# Designing a minibinder against ribose-phosphate pyrophosphokinase 1

The target is ribose-phosphate pyrophosphokinase 1 (prs1) from Archaeoglobus fulgidus.

Target sequence: MVILVGGTNGLMALKVAKISGLPLCYSHVDRYPDGEKYFRFASNIDGEDVVIFNSMHPNPDEIIFETLLIAETAYSNGARSVTCVFPYFAYARSLDTVKGEALPIKTVVKVLKAAGVKKIITVDFHLQENVFGVEHVDLTGMEKLAEYCLEEFSDSFTVLAPDEKAAFWAEKFAAKANCDVVALRKIRIDAENVIIDDLRTGVEGDVVIVDDIVSTGGTVCQAARIAKRAGARRVFVACTHAILARDAMMRILESGIEDIVSTDTILSPVSHVSVADVIASALS

Starting binder sequence: SPEDKIEELLQLIEKLIDRIEKLAEKIKGDPRELLKEISELAEAISRLFDELSKLGNPDIAEEVLQLAEAILDLFEEISRLARQGSPEKLRDKIKRLAELIQTLADKLEQLS

The predicted pose of the binder on its target:
């Protein structure tokens, strides 16, 4: 079994290799003058099980194509199997579509399978179900995030899920933190606007808002305002995948959120919690 | 070409150091601008480590991991200090960040 460092989040691959003791497989990656991708293995992978590491952020389409190219090239060079580790897996927004709308997760899964990917490993996969048609192991960063929040944010807090779907991750987090969970309900007004329903009861003390993904920060900022109105002392955010659009960090801090932490599935100013040991254990 | 990749990385490092030095100029300015620059710096550091991880050299990989851990720890501290508004401590940390990234550049030049 050898680890191939993909185009993104190479530090995750290096950390996992160090923790697991698995050897690294090296490659040369470049572009032709016209922009086409070039790939070649620099290590002998004949007879090996190849594990490809790639996070699908910030350029998911390029990373998906790169992964297909690497997988096909691995088999052409005698690889026994290809496993993909996607610490962040894009295109997992919804399984529901309107007429004429693409369902990109279906396309992504189809091409990964066609390239011969045998197993997919993710961390806190958004859809919460197996859509892959191959072996899928979904790992969680929620226990590691809970440990961090207990050590660095507060020794006692309520967990707030900003919507009903986030309750799934918030409950995993809260089980480790041994605390209560409150979930807010989203009320969609239109395609771009969502209102989070108010809390039915007050909350006292510290609150940690928990979700798998924080992108623009709008949802967590709304949840923080609701928590503050309900009596929260300090409000924090913990998420697995901090996408953080350019102004999300300022928006989050200006909303009265005391601090935010994420895992290292996406590198950011807040990616203080490593999941490399969780991933390494899944490869053993 | 490996030499072409190292030259591209050295150019990326040069731009990164320039951004870090400009960050020091913003310490006493608008906090919104300081935090925006820190976010953009995070993106630049991420790109640097992605490219370094792909060089196909085991000795580079171990050195990258050690330096990356030190650089990210220091960057996390800088990000926290920026939110706290501690200009004396922040300036010293920014200087050390530039020094660590320059150390990475020096190691890449030795390998080219």
């Amino acid at each position: 079994m050898v680890i191939l460092v993909g185009g993104t989040n190479g530090l995750m691959a290096l950390k996992v290799a160090k923790i697991s003791g698995l050897p690294l497989c090296y490659s040369h990656v470049d572009r032709y003058p016209d922009g086409e991708k070039y790939f070649r293995f620099a290590s002998n992978i004949d007879g090996e099980d190849v594990v490809i590491f790639n996070s699908m952020h910030p350029n998911p389409d390029e990373i998906i194509f790169e992964t297909l190219l690497i997988a096909e090239t691995a088999y052409s060079n005698g690889a026994r199997s290809v496993t993909c580790v996607f610490p962040y897996f894009a295109y997992a927004r919804s399984l529901d579509t309107v007429k004429g709308e693409a369902l990109p997760i279906k396309t992504v899964v189809k091409v990964l399978k066609a390239a011969g990917v045998k197993k997919i490993i993710t961390v806190d996969f958004h859809l919460q179900e197996n859509v892959f048609g191959v072996e899928h192991v979904d790992l969680t960063g929620m226990e590691k995030l809970a440990e961090y929040c207990l050590e660095e944010f507060s020794d006692s807090f309520t967990v707030l899920a900003p919507d009903e779907k986030a309750a799934f991750w918030a409950e995993k987090f809260a089980a480790k933190a041994n605390c209560d969970v409150v979930a807010l309900r989203k009320i969609r007004i239109d395609a771009e606007n969502v209102i989070i329903d108010d809390l039915r009861t007050g909350v006292e003390g510290d609150v940690v808002i928990v979700d798998d993904i924080v992108s623009t920060g709008g949802t967590v900022c709304q949840a923080a305002r609701i928590a503050k109105r309900a009596g929260a002392r300090r409000v924090f955010v913990a998420c697995t995948h901090a996408i953080l659009a350019r102004d999300a960090m300022m928006r989050i801090l200006e909303s009265g959120i005391e601090d935010i932490v994420s895992t290292d599935t996406i590198l950011s100013p807040v990616s203080h919690v490593s999941v490399a040991d969780v991933i390494a254990s899944a490869l053993s | 070409s490996p030499e072409d990749k190292i030259e591209e990385l050295l150019q990326l490092i040069e731009k990164l150091i320039d951004r870090i030095e400009k960050l020091a100029e913003k310490i006493k300015g608008d906090p919104r601008e300081l935090l925006k620059e820190i976010s953009e710096l995070a993106e630049a550091i991420s790109r640097l480590f992605d490219e370094l991880s792909k060089l196909g050299n085991p000795d580079i990989a171990e050195e990258v991991l050690q330096l990356a851990e030190a650089i990210l720890d220091l960057f996390e501290e800088i990000s926290r200090l920026a939110r706290q508004g501690s200009p004396e401590k922040l300036r010293d940390k920014i200087k050390r960040l530039a020094e660590l990234i320059q150390t990475l550049a020096d190691k890449l030049e030795q390998l080219s």

Every structure and binding effect described here is computed; none is measured.

## The surfaces around target M250 and G10

What happens when the binder takes R32->Y, S39->E, P58->L and F75->M? Initially R32 lies against target M250 and forms a salt bridge with target E254, while S39 only grazes the target. P58 rests on target Y26, and F75 on target P269.

The variant ranks worse, so the starting design remains the baseline, the best design so far. Y32 keeps target M250 and E39 meets target M249, but the salt bridge disappears, L58 hardly reaches target Y26, and M75 has no lasting partner. These losses probably outweigh the gain, though no single mutation can be blamed.

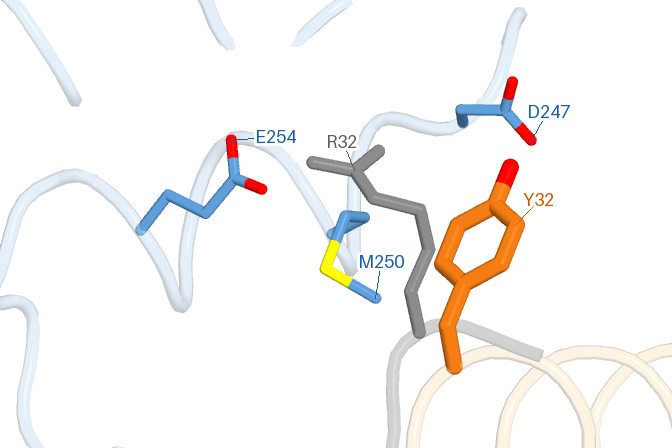
Binder R32->Y near target D247, M250 and E254, with the old side chain gray, the new one orange and target residues blue. In every panel, a dashed line is a polar contact in that particular model; the text goes by what most predictions agree on, which may be fewer bonds.

How does the combination L35->F, D50->T, P58->M, A68->F and L72->M fare? Binder D50 touches target T8 and hydrogen-bonds to the target backbone at N9 and G10. L35, P58 and A68 contact target M250, Y26 and L11 respectively, and L72 skims target L11.

It is predicted to weaken binding and is dropped. The binder shifts, and its new hydrophobic side chains find partners, but T50 retains only the bond to target G10. Threonine may be a poor substitute for a carboxylate that can accept hydrogen bonds along a loop, although the other mutations could also contribute.

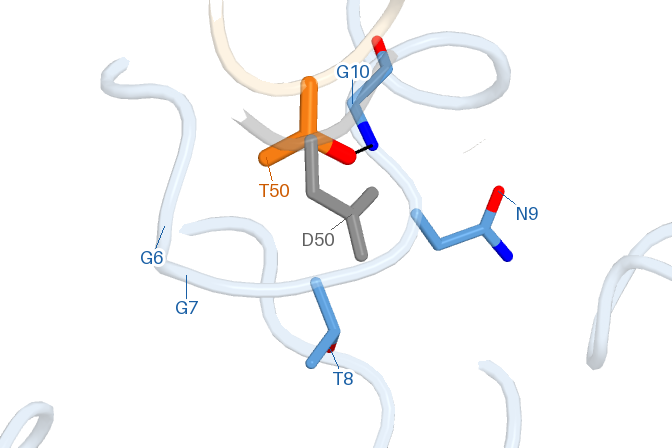
Binder D50->T beside the target loop from G6 to G10.

What follows from S39->Y, S46->Y, S53->L, S79->Y and K107->L? Binder S46 contacts target L267, and S53 contacts target G10 and L14. S39 and S79 are just within reach of target P269, while K107 has no stable contact.

This design ranks far better and becomes the baseline. In a shifted pose, Y39 lies against target L244, M249, S268 and P269, Y46 against target L267 and S268, and Y79 against target M249 and V270. L53 adds target V5, and binder K54 and G56 form backbone hydrogen bonds with target V29 and S27. Larger side chains plausibly cover hydrophobic surface that the serines leave open, but the credit belongs to the group.

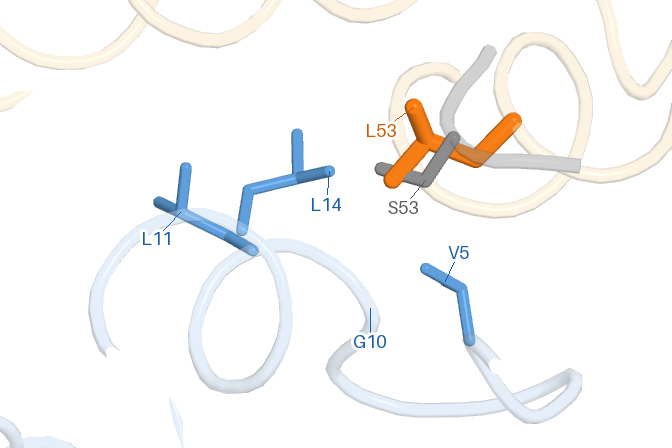
Binder S53->L among target V5, G10, L11 and L14.

Do R32->I and K54->W change the picture? Binder R32 still contacts target M250 and E254, and K54 lies along target G7 and V29.

Predicted binding is about the same, and the baseline stands. I32 keeps target M250 without the salt bridge. W54 preserves the backbone bond to target V29 and hydrogen-bonds to the target backbone at G6 and G7. A gain may offset a loss, or both may matter little.

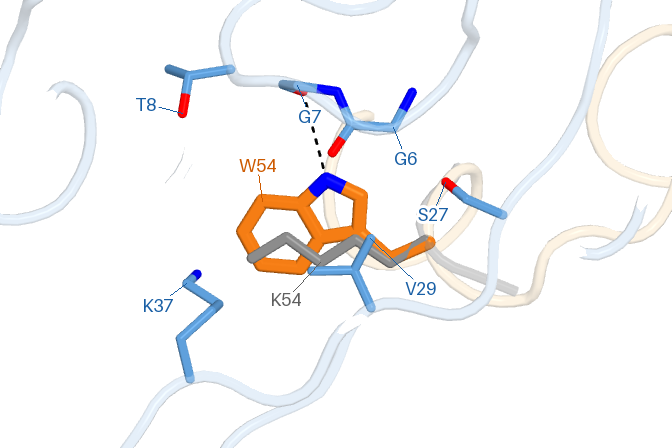
Binder K54->W with target G6, G7 and V29.

What is the effect of L53->M, F75->L and L107->K? Binder L53 sits against target V5, G10 and L14, whereas neither F75 nor L107 now holds a target contact.

The step underperforms in silico and is discarded. M53 reaches target V5 and L14 but loses G10, and the other two positions remain unengaged. Branched leucine may fit this spot more closely than flexible methionine, though that mutation is not tested alone.

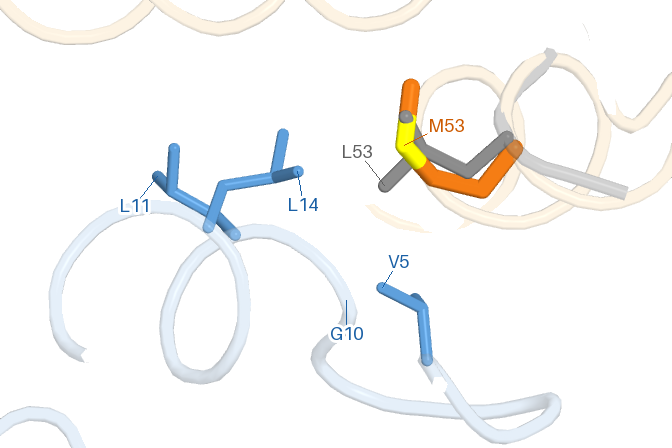
Binder L53->M beside target V5, G10, L11 and L14.

## The target helix from M249 to E254

Suppose L107->K is paired with L35->M instead: how does the design rank? Binder L35 leans on target M250, and L107 has no target partner.

It is predicted to bind better, and both mutations enter the baseline. M35 still touches target M250 and K107 makes no steady contact, so the contacts do not explain the gain.

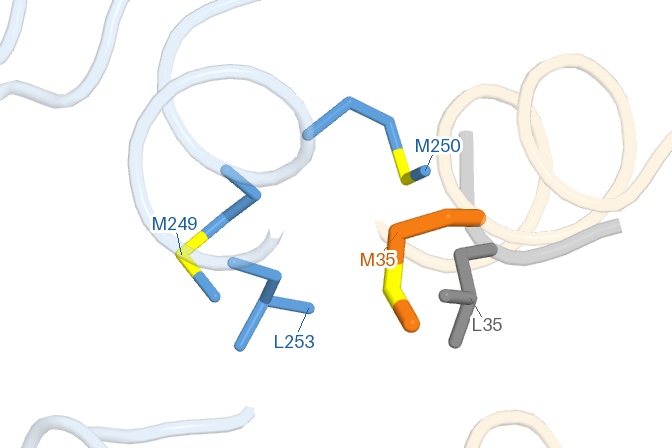
Binder L35->M near target M249, M250 and L253.

What do M35->L and Y79->F do together? Binder M35 contacts target M250, while Y79 touches target M249 and V270 and hydrogen-bonds to target D259.

The ranking hardly moves, and neither mutation is kept. F79 lacks the hydroxyl for that bond but settles against target M249, M250, L253 and P269. Binder K36 gains a salt bridge to target D247 as R32 loses its own to target E254. These exchanges may roughly cancel.

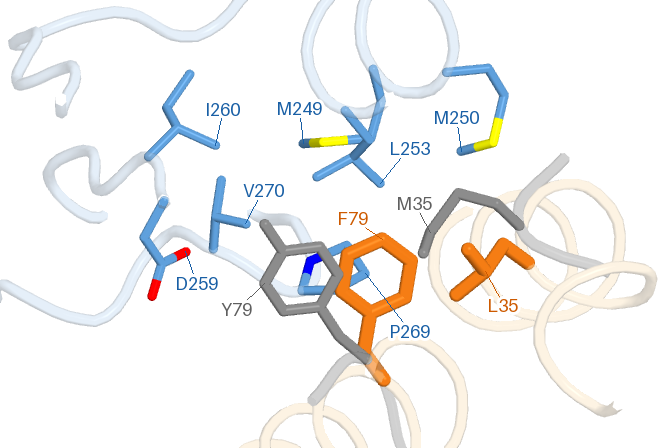
Binder Y79->F and M35->L with target M249, M250, L253, D259 and P269.

And if M35->L comes with K36->M? In the baseline, binder M35 rests on target M250, and K36 has no persistent contact.

This pair is predicted to impair binding, leaving the baseline unchanged. Both new side chains touch target M250, but binder Y39 and Y79 lose target M249, and R32 switches its salt bridge from target E254 to D247. Disturbed packing of the tyrosines is one possible cause.

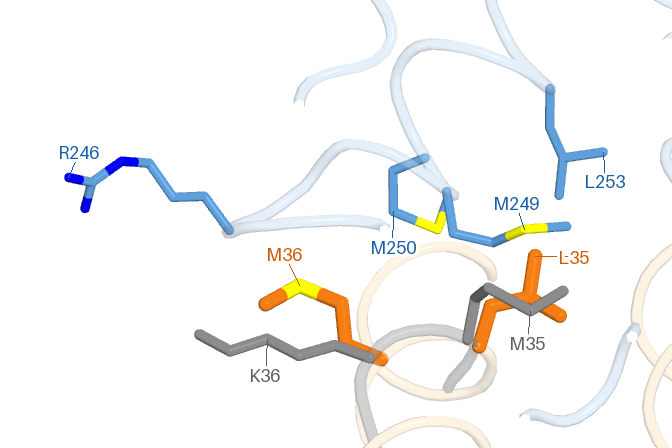
Binder M35->L and K36->M near target R246, M249, M250 and L253.

Where does a design with M35->L, F75->L, Y79->F and L108->F land? Binder M35 contacts target M250, and Y79 contacts target M249, V270 and D259. F75 only brushes target P269, and L108 has no target partner.

It outperforms the baseline in silico and replaces it. F79 again covers target M249, M250, L253 and P269, and K36 pairs with target D247. Since M35->L with Y79->F is neutral, the gain appears to depend on F75->L, L108->F or both. Neither new residue holds a target contact, so the effect may act through the binder's own packing.

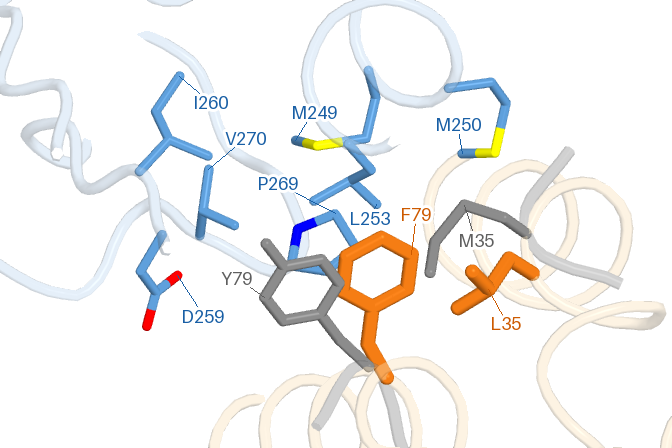
Binder Y79->F and M35->L beside target M249, M250, L253, P269 and V270.

## Around target D247, S268 and H272

What comes of E43->M, R80->Q and F108->L? Binder R80 makes only glancing contact with target Y148 and H272, and neither E43 nor F108 engages the target consistently.

The result is level with the baseline, which stays. M43 reaches target S268, while binder R32 takes over from K36 at target D247 and M250. The added contact seems to bring little net benefit.

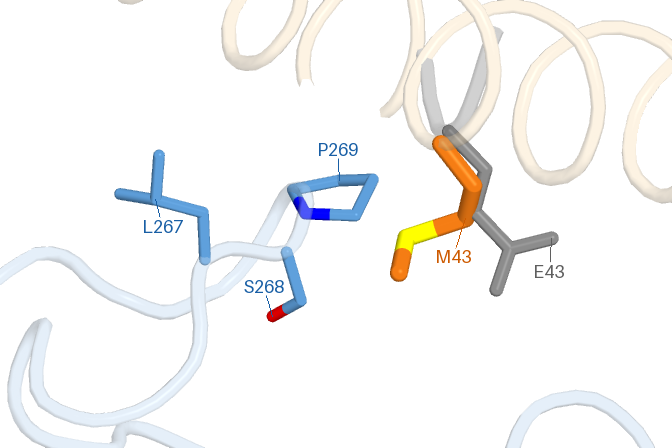
Binder E43->M next to target L267, S268 and P269.

How do R80->Q and F108->L behave on their own? Of the two original binder residues, only R80 even grazes the target, at Y148 and H272.

They leave predicted binding essentially unchanged and are not adopted. Neither replacement has a stable target contact, although binder R83 gains a hydrogen bond to the backbone of target E258. F108 thus looks dispensable, which points tentatively to L75 in the earlier gain.

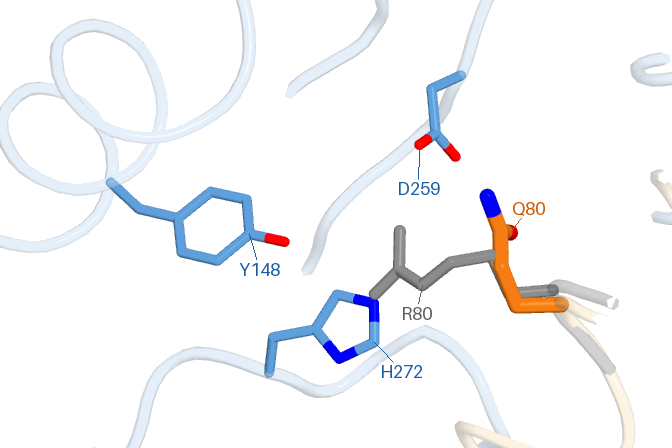
Binder R80->Q with target Y148, D259 and H272.

What if I78->F joins R80->Q and F108->L? Binder I78, like F108, has no regular target contact, and R80 has only its faint ones.

The design ranks far worse and is rejected. F78 does not engage the target either, yet salt bridges from binder K5 to target D30 and from binder K36 to target D247 vanish. Because the other two mutations are neutral together, I78->F is the likely cause. The bulky ring may disrupt packing between the binder's helices.

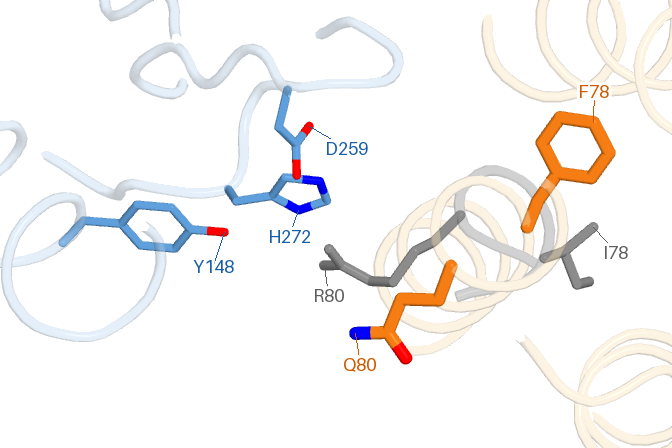
Binder R80->Q and I78->F, shown with target Y148, D259 and H272.

Does it matter if F79->Y accompanies R80->Q and F108->L instead? Binder F79 currently lies against target M249, M250, L253 and P269.

This step ranks about the same, so F79 stays. Y79 touches target L253, P269 and V270, and binder R32 regains target E254 as K36 lets go of target D247. The site apparently accepts either aromatic ring.

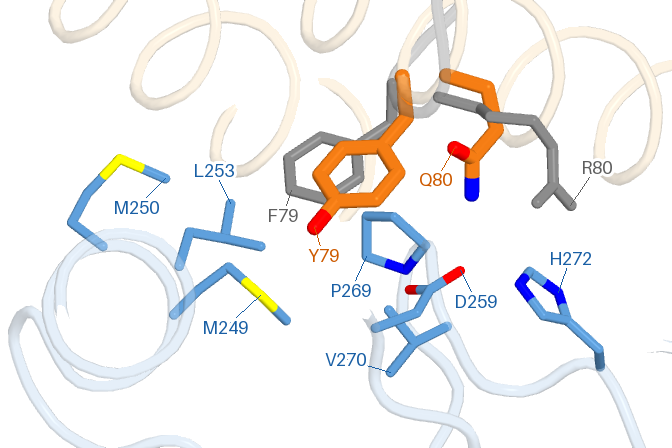
Binder F79->Y and R80->Q among target M249, M250, L253, D259, P269 and V270.

How does K36->M perform alongside R80->Q and F108->L? In this baseline, binder K36 touches target M250 and forms a salt bridge with target D247.

No clear change in binding is predicted, and the baseline holds. M36 touches target D247 but cannot pair with its charge, suggesting that this salt bridge is optional. The earlier setback involving K36->M may therefore reflect its companion mutation or its different surroundings.

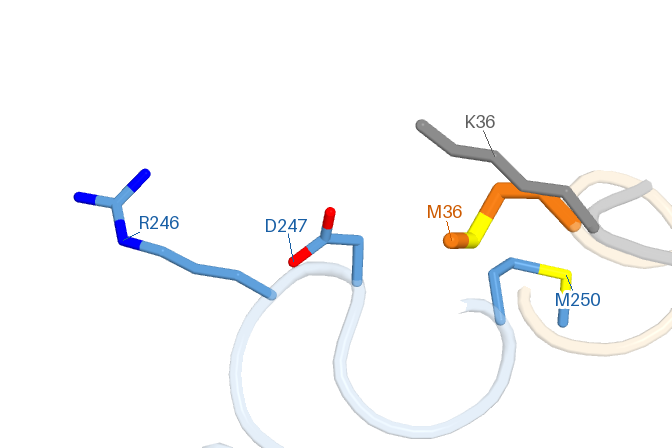
Binder K36->M near target R246, D247 and M250.

## The target's L14 helix and P269 loop

What results from L65->F and E76->S? Binder L65 contacts target L14, while E76 lies against target P269 and H272 and hydrogen-bonds to the latter.

The pair is predicted to improve binding slightly and is carried forward. F65 spans target L14, K15 and K18, and S76 hydrogen-bonds to the backbone of target P269. The ring may benefit from the lysines' hydrocarbon stems, but its share cannot be separated from the serine's.

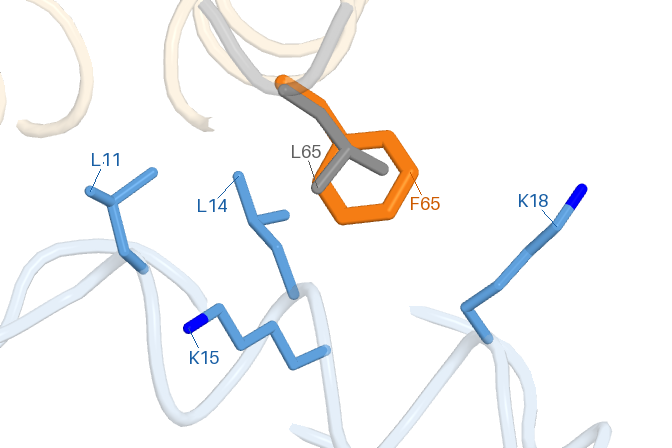
Binder L65->F beside target L11, L14, K15 and K18.

What happens with F65->L, S76->E and R80->Q? Binder F65 contacts target L14, K15 and K18, S76 bonds to target P269, and R80 has no steady partner.

The variant ranks slightly worse and is set aside. L65 reaches only target L14, E76 recovers target H272, and Q80 skims target D259. This is consistent with a modest advantage for F65 and S76 together.

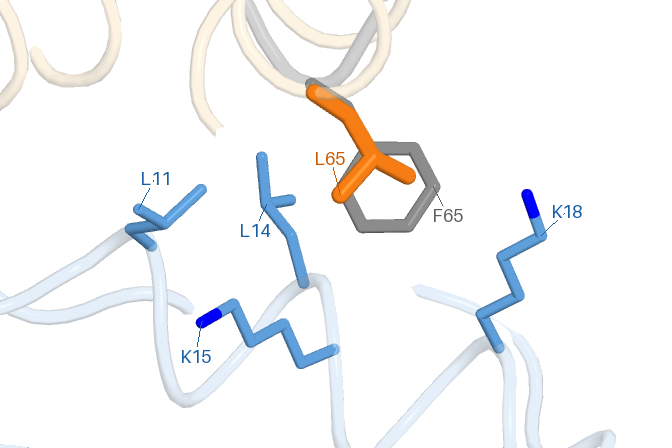
Binder F65->L beside target L11, L14, K15 and K18.

## The whole interface

The best design overall is the baseline established by L65->F and E76->S. It also carries S39->Y, S46->Y, S53->L, F75->L and S79->F relative to the start. It ranks far better than the starting design, and its interface is predicted with confidence.

Final binder sequence: SPEDKIEELLQLIEKLIDRIEKLAEKIKGDPRELLKEIYELAEAIYRLFDELLKLGNPDIAEEVFQLAEAILDLLSEIFRLARQGSPEKLRDKIKRLAELIQTLADKFEQLS

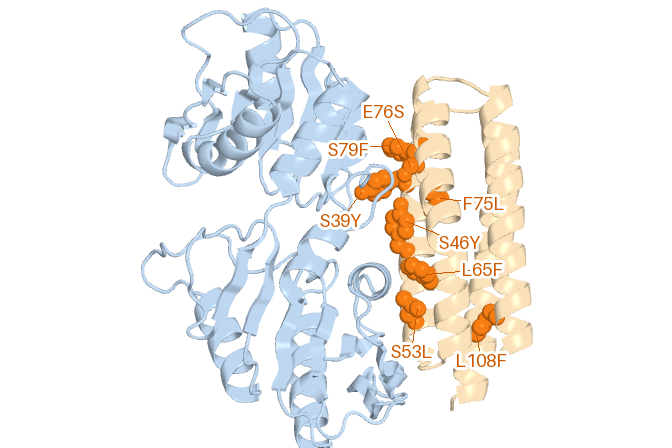
The final complex, with the target pale blue, the binder pale orange and side chains that differ from the start as orange spheres.

The predictions favor large hydrophobic side chains on two target surfaces. Around target M249, M250 and L267 to P269, they favor tyrosines at binder positions 39 and 46 and either phenylalanine or tyrosine at 79. Around target L14, they favor leucine at binder position 53 and, more modestly, phenylalanine at 65 when paired with serine at 76, which faces target P269.

The favored designs also keep polar anchors: binder D50 at the backbone of target N9 and G10, backbone bonds from binder positions 54 and 56 to target V29 and S27, and binder R83 paired with target D259. Salt bridges from binder positions 32 and 36 appear more negotiable.

The predictions argue most strongly against phenylalanine at binder position 78, even though it makes no steady target contact. Threonine at 50 and methionine at 53 also look best avoided, though each appears only in combination with other mutations.